# Shaping a nanobody against a rhodanese domain-containing protein

The target is a rhodanese domain-containing protein from Acidobacteriota.

Target sequence: MSLIKSSTMCALLWITMVMTARSVLSQATSEAPKPPEFERITAEELKAKIARNEPVTILDVRSGDVYSRSDSKIRGAMFVRYRRLESRLAVPPLKDLPRSAEVVTYCSCPDEATSGRAAQVLLAAGFKRVRALKGGWLAWLDAGGQVEFKPRGQD

Starting nanobody, numbered sequentially along the chain: QVKLEESGGGLVQAGGSLRLSCAASGRTSSIILMGWFRQTPGKERELVAAINVGDGSPHYADSVKGRFTISRDNAKSTVYLQMNSLKPEDTAVYYCAALTRYSTRRYWGPGTQVTVSS

Backbone model:
């Protein structure tokens, strides 16, 4: 008696949930999802965070040609080619980076085009605190931000 | 363009000290990073130490931390490498390097020999 009543209530709830899920899923598949919006960080703010020893992961997403032609990077930055970013998220060290970690992307682009796309890839992968460096590499230099020589073998 | 010139290399006994200087000339106001590399025959140049021109913050290779100190005289566009507690494995040609705001490649000095005898 109670098993039959319980099964009948579950079946009705299932039918209702399936009908609403199908409707929501149908609308989602009929329209392409918008890429996540990304925010920018200024060179001055990033400098201040580094000066306070706040943990921040800096991703250098300059193109392979631009990166290989440059002898320097933002101090502590990790090079990740934009074309390889999604696949690099599946392997260490980026796989192991907590999705709550603060991440800043930068490129040489004057309008943050490549670093903005990299930020969107990271946001879509579940990173919660991602910003593109406003004005990129040149803005960092103009602000007097810390740089380093690129390590050997990371061309 | 920037020109770099090292001085202060020489022969020193193990445990001794040596101070290298690198004077920059030319368009030195555009320099953002200066540093020291070293090279032994048959090996690639390796970073020893670097200093950011803006805030003077240093960086050291692990092999020299605690023994070497990089510093800069902002007024003279000169960097120094104080090398203490020298070991025979510190024997190398030491090269000054500089990066400018507008160049993608670093400038190099001609190098100065440091020889640490046991």
């Amino acid at each position: 008696m109670s098993l039959i009543k319980s099964s009948t209530m579950c079946a009705l709830l299932w039918i209702t949930m399936v009908m609403t899920a199908r409707s929501v899923l149908s609308q989602a598949t009929s329209e392409a999802p918008k890429p996540p919006e990304f925010e920018r960080i200024t060179a001055e703010e990033l400098k201040a965070k580094i000066a306070r020893n706040e943990p921040v992961t800096i991703l250098d997403v300059r193109s392979g040609d631009v990166y290989s032609r440059s002898d320097s990077k933002i101090r502590g930055a990790m090079f990740v080619r934009y074309r390889r970013l999604e696949s690099r998220l599946a392997v260490p060290p980026l796989k192991d980076l907590p999705r709550s970690a603060e991440v800043v992307t930068y490129c040489s682009c004057p309008d943050e085009a490549t670093s903005g796309r990299a930020a969107q890839v990271l946001l879509a992968a579940g990173f919660k605190r991602v910003r593109a460096l406003k004005g990129g590499w040149l803005a960092w230099l103009d602000a007097g931000g810390q740089v380093e020589f690129k390590p050997r073998g990371q061309d | 363009q920037v020109k770099l010139e090292e001085s202060g290399g020489g022969l020193v006994q193990a445990g001794g000290s040596l101070r290298l200087s690198c004077a920059a000339s030319g368009r030195t106001s555009s320099i953002i990073l200066m540093g020291w590399f070293r090279q032994t025959p048959g090996k690639e140049r390796e970073l020893v130490a670097a200093i950011n021109v803006g805030d003077g913050s240093p960086h050291y290779a692990d092999s020299v931390k605690g023994r070497f100190t990089i510093s800069r005289d902002n007024a003279k566009s000169t960097v120094y490498l104080q090398m203490n507690s020298l070991k025979p494995e510190d024997t190398a040609v030491y090269y000054c390097a500089a990066l400018t705001r507008y160049s993608t490649r670093r400038y190099w000095g001609p190098g100065t020999q440091v020889t640490v005898s046991s």

All structures and binding outcomes described here are computed predictions, and none has been measured.

## Step 1: G54A

Binder G54, in CDR2, has no lasting contact with the target. With G54A, predicted binding goes up, and the variant replaces the starting design as the current lead.

The added methyl group rests against target G144, while binder R101 loses its hydrogen bond to the backbone of target L141. A glycine leaves the target's backbone accessible, which probably lets a small nonpolar side chain fit closely against it.

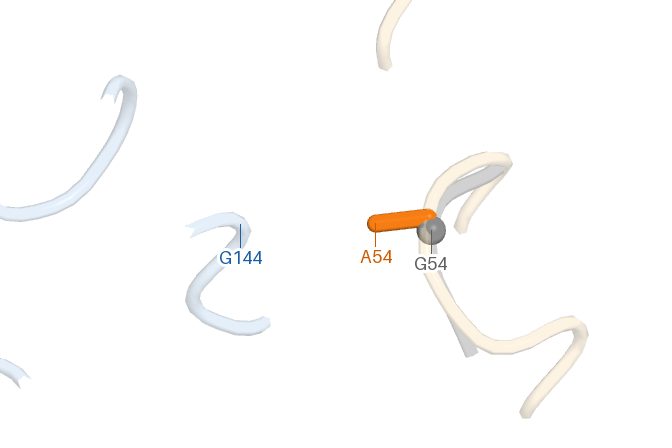
G54A beside target G144, with the old residue in gray, the new side chain in orange and the target in blue. Throughout, dashed lines are the polar contacts of just the one model drawn; a bond that most other predictions lack is treated as absent in the text.

## Step 2: L33F + R105N

Binder L33, in CDR1, lies against target V147, E148 and F149, while R105, in CDR3, only grazes target R69 and D71. For predicted binding, the pair is very harmful, and the current lead stays.

The variant cannot be placed reliably on the target. A rigid aromatic ring may crowd the strand that leucine fits, although the loss of arginine's reach and charge could also contribute.

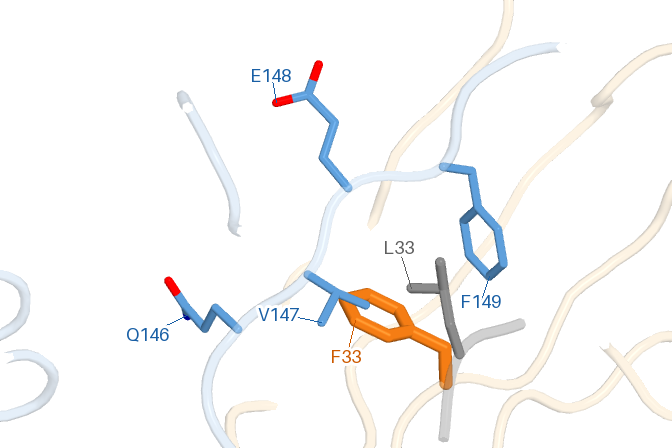
L33F with target Q146, V147, E148 and F149.

## Step 3: P58T

Binder P58, in CDR2, makes only marginal contact with target R75. Predicted affinity following P58T turns out lower, so proline is kept.

The backbone of T58 forms a hydrogen bond with target R75, so the contacts do not explain the decline. One possibility is that proline's restricted backbone helps hold CDR2 in a useful shape.

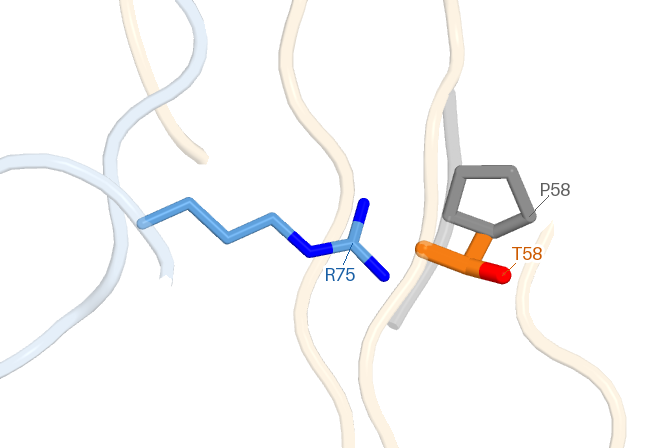
P58T beside target R75.

## Step 4: T104P

Binder T104, in CDR3, hydrogen-bonds to the backbone of target R69 and pairs backbone to backbone with target D71. T104P leaves predicted affinity about as it is, and the current lead keeps threonine.

P104 preserves the bond with target D71 but gives up the one to target R69. This suggests that the threonine hydroxyl is dispensable, or that proline's rigidity makes up for its loss.

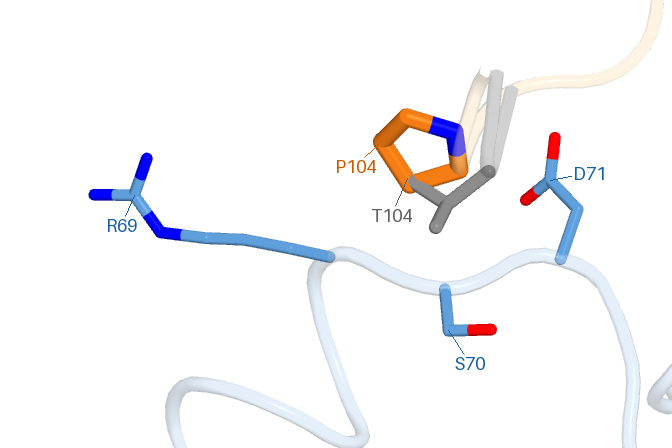
T104P with target R69, S70 and D71.

## Step 5: P58T + L99Y + T104S

Binder L99, in CDR3, nestles against target D71, S72 and F149. Binder P58 brushes target R75, and binder T104 bonds to the backbone of target R69 and D71. Against the current lead, the variant is predicted to bind far more weakly and is set aside.

No dependable bound structure emerges. P58T is already unfavorable alone, and tyrosine may be too large for the space around binder L99, but their shares cannot be separated from that of T104S.

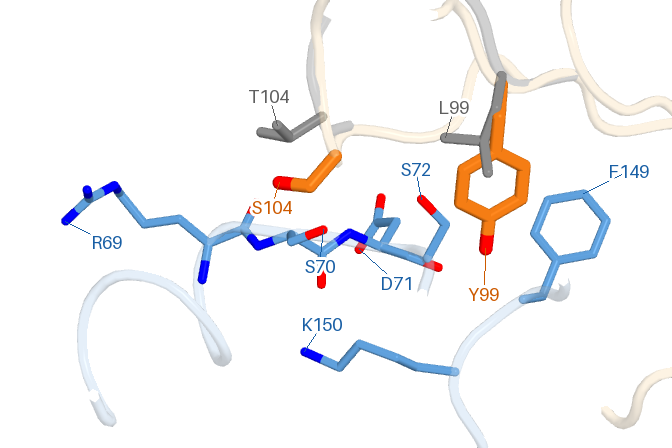
L99Y + T104S overlaid on the earlier design's pose, with target R69 to S72, F149 and K150.

## Step 6: P58K + R101K

Binder P58 sits at the edge of contact with target R75, and R101, in CDR3, forms a salt bridge with target D142. With both changed to lysine, predicted binding drops sharply, and neither is retained.

The binding arrangement becomes uncertain. Lysine keeps the positive charge at position 101 but lacks arginine's broad hydrogen-bonding group, while at position 58 it removes proline and brings a like charge toward target R75. Either change could be responsible.

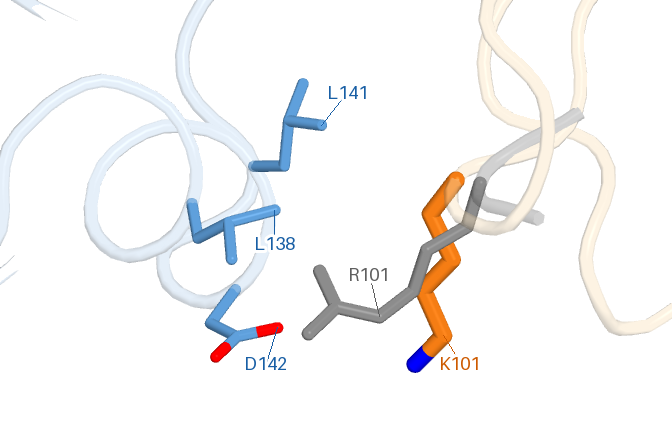
R101K with target L138, L141 and D142.

## Step 7: N52T + P58T + R105P

Binder N52, in CDR2, rests on target Q146 and hydrogen-bonds to the backbone of target V147. Binder P58 lightly contacts target R75, as binder R105 does target R69 and D71. The combination is severely detrimental to predicted binding, and the current lead stands.

There is no trustworthy complex to inspect. Threonine may not reach the backbone that asparagine binds, and proline at position 105 could distort CDR3, adding to the cost already seen for P58T.

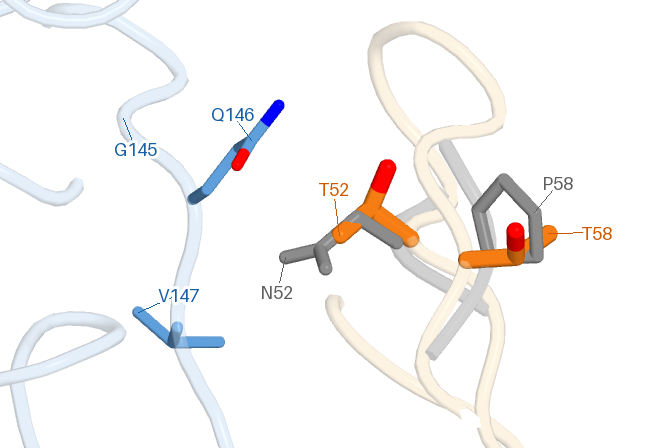
N52T + P58T superimposed on the earlier design's pose, with target G145, Q146 and V147.

## Step 8: G35S + S57L + L99Y

Binder G35, in CDR1, just reaches target F149, and S57, in CDR2, hydrogen-bonds to target Q146. Binder L99 contacts target D71, S72 and F149. Computed affinity after these substitutions turns out far lower, and all are discarded.

The variant finds no well-defined position on the target. Leucine cannot supply serine's side-chain hydrogen bond, and enlarging both positions 35 and 99 may crowd target F149. L99Y also appears in step 5, but neither step isolates it.

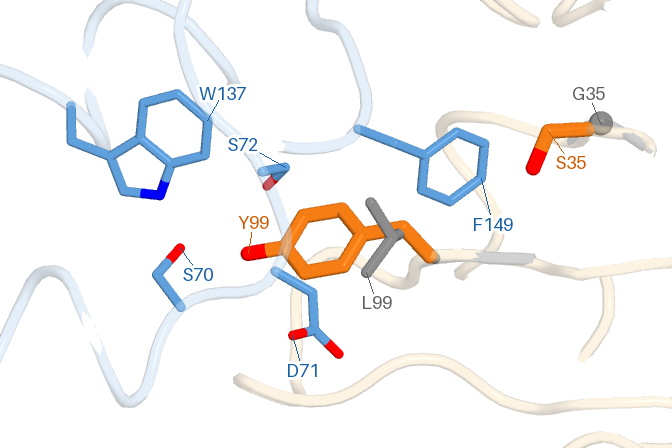
G35S + L99Y laid onto the earlier design's pose, with target S70 to S72, W137 and F149.

## Step 9: I32L + A54V + T104S

Binder I32, in CDR1, leans on target L141, and binder A54 on target G144. Binder T104 bonds to the backbone of target R69 and D71. Together the substitutions greatly weaken predicted affinity, so the current lead is unchanged.

Although each change is chemically modest, the complex is no longer modelled with confidence. Valine may overfill the spot where alanine improves on glycine, but effects at positions 32 and 104 cannot be excluded.

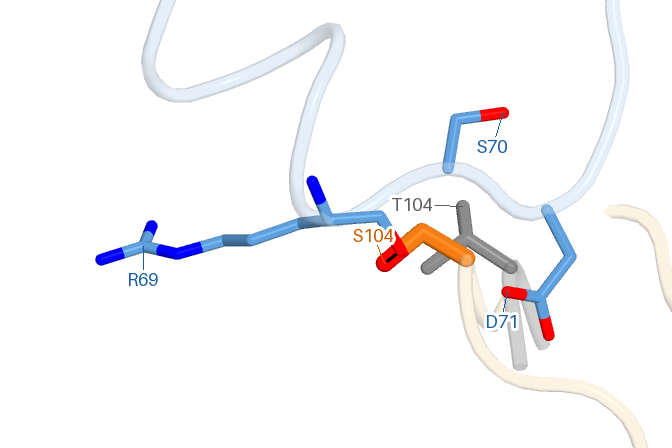
T104S with target R69, S70 and D71.

## Step 10: L33F + G35A + R101K

Binder L33 covers target V147, E148 and F149, binder G35 skims target F149, and binder R101 pairs with the charge of target D142. Compared with the current lead, predicted binding is far weaker, and the variant is dropped.

Its placement is too uncertain to reveal new contacts. Extra bulk near target F149 is a plausible cause, as is a poorer salt bridge. L33F and R101K each recur from earlier large losses, always alongside other substitutions.

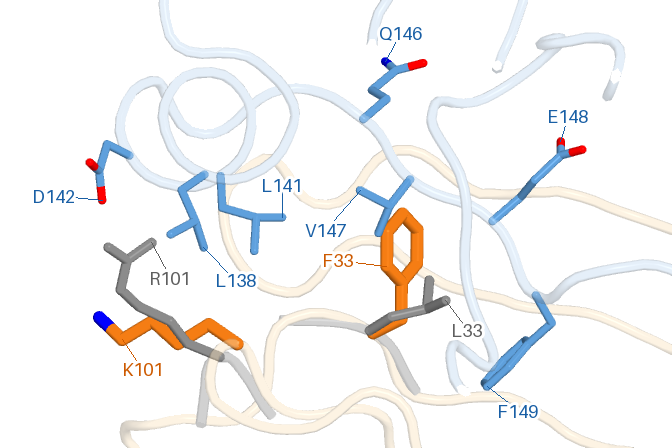
L33F + R101K overlaid on the earlier design's pose, with target L138, L141, D142 and Q146 to F149.

## Step 11: N52Q + R106A

Binder N52 contacts target Q146 and bonds to the backbone of target V147. Binder R106, in CDR3, lies against target D71 and F149, holding that aspartate through both a salt bridge and a hydrogen bond from its own backbone. With this pair, predicted binding rises, and both substitutions enter the current lead.

Q52 keeps the contacts of asparagine. A106 retains the backbone bond and packing with target D71 but loses the salt bridge and the contact with target F149. Binder I32 and A54 also slip away from target L141 and G144.

These losses do not explain the gain, and neither substitution can take the credit alone. They do suggest that the salt bridge at position 106 is expendable.

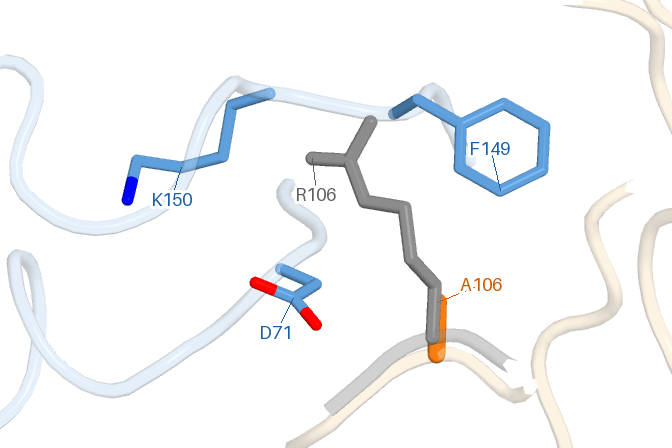
R106A with target D71, F149 and K150.

## Step 12: V53A

Binder V53, in CDR2, makes no persistent contact with the target. For predicted binding, V53A is beneficial, and it is carried forward.

A53 has no steady contact either, but binder I32 and A54 regain their packing on target L141 and G144. Binder R105 also no longer sits close to the like charge of target R152. The effect is probably indirect, with the smaller side chain letting the loops settle more favorably.

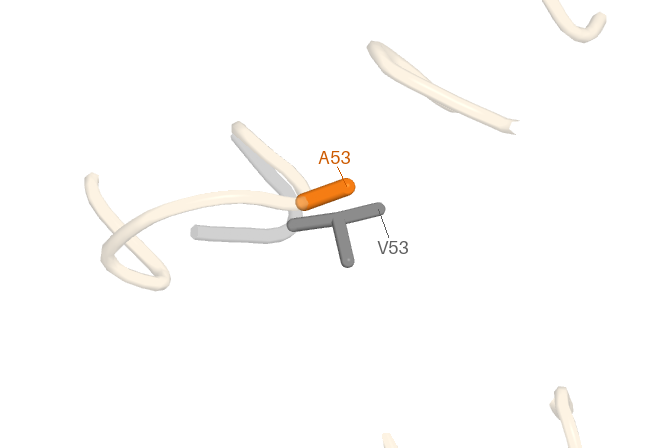
V53A, with no target residue near enough to be drawn.

## Step 13: S57T + A97L

Binder S57 hydrogen-bonds to target Q146, and A97, in CDR3, sits against target F149. Modelled affinity following the pair turns out much lower, and neither substitution is kept.

No reliable binding geometry is found. Leucine may occupy room that the ring of target F149 needs. Threonine retains a hydroxyl, but its extra methyl could disturb the bond to target Q146, so the cause remains open.

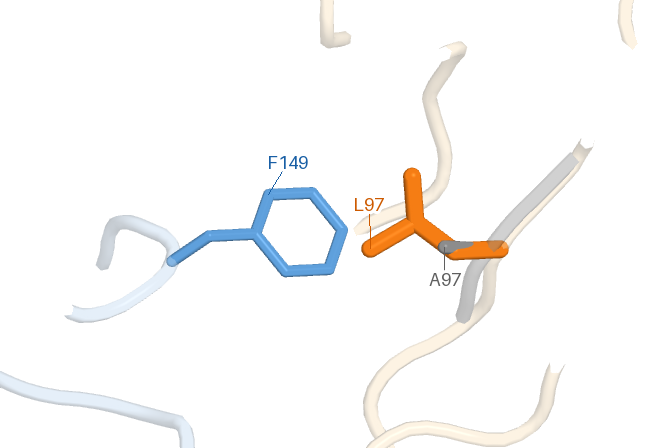
A97L superimposed on the earlier design's pose, with target F149.

## Step 14: I32V + L99I + T104P

Binder I32 now touches target L141 and V147, and binder L99 touches target D71, S72 and F149. Binder T104 still bonds to the backbone of target R69 and D71. The combination improves predicted affinity and becomes the current lead.

V32 keeps only target L141, and I99 has the same partners as leucine. P104 preserves the backbone bond with target D71 and trades the bond to target R69 for packing on target S70. Since T104P alone makes little difference in step 4, the gain may come from the reshaped aliphatic side chains, or from proline fitting better in its new surroundings.

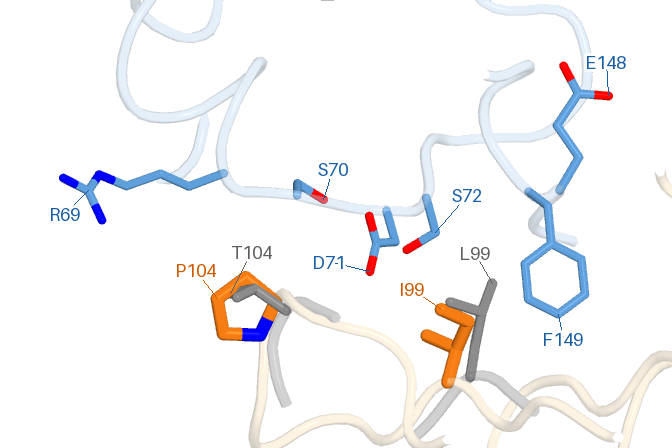
L99I + T104P with target R69 to S72, E148 and F149.

## Step 15: A106M

Binder A106 rests against target D71 and hydrogen-bonds to it through its own backbone. Relative to the current lead, A106M is predicted to bind more weakly, so alanine stays.

M106 keeps these contacts and also reaches target F149, so no lost contact accounts for the decline. Arginine reaches the same ring before step 11. A long, flexible side chain here may cost more to accommodate than its extra packing returns.

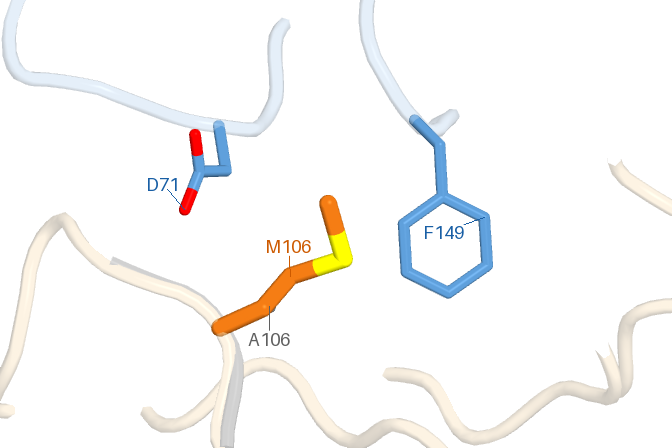
A106M with target D71 and F149.

## The resulting design

The best design overall comes from step 14 and is predicted to bind far better than the start, with a confidently modelled interface. It carries I32V + N52Q + V53A + G54A + L99I + T104P + R106A.

Final sequence: QVKLEESGGGLVQAGGSLRLSCAASGRTSSIVLMGWFRQTPGKERELVAAIQAADGSPHYADSVKGRFTISRDNAKSTVYLQMNSLKPEDTAVYYCAAITRYSPRAYWGPGTQVTVSS

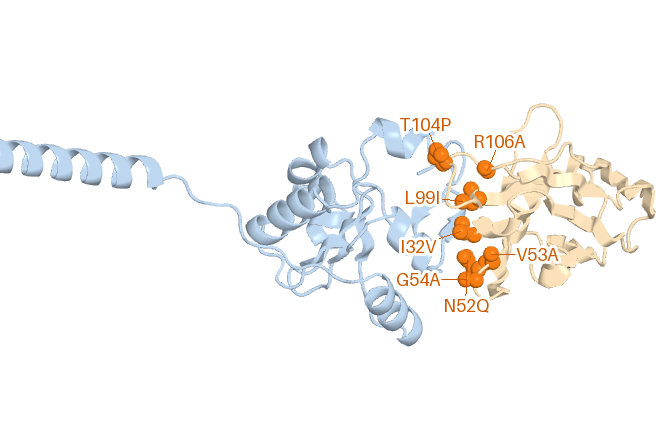
The whole final complex, with the target in pale blue, the binder in pale orange and the side chains that differ from the start as orange spheres.

## What this target wants from a binder

The predictions favor a close-fitting nonpolar pocket around target F149, built from binder L33, F37, L47, A50, A97 and I99. Every variant that enlarges binder position 33, 35, 97 or 99 fares far worse. Each also carries other substitutions, but the pattern argues against added bulk near this ring.

Along target G144 to V147, the favored CDR2 combines polar and small side chains. An amide at binder position 52 bonds to the backbone of target V147, and binder D55 and S57 bond to target Q146. Alanines at binder positions 53 and 54 each improve predicted binding on their own, and proline is best left at 58. On the target helix, a compact aliphatic residue at binder position 32 meets target L141, and arginine at 101 pairs with target D142.

At target S68 to D71, the predictions favor backbone hydrogen bonds from binder positions 104 and 106, with binder R105 supplying the salt bridge to target D71. Proline or threonine suits position 104, and alanine is preferred to methionine at 106. Enlarging a side chain merely to gain a contact is best avoided, because an added contact can accompany weaker predicted binding.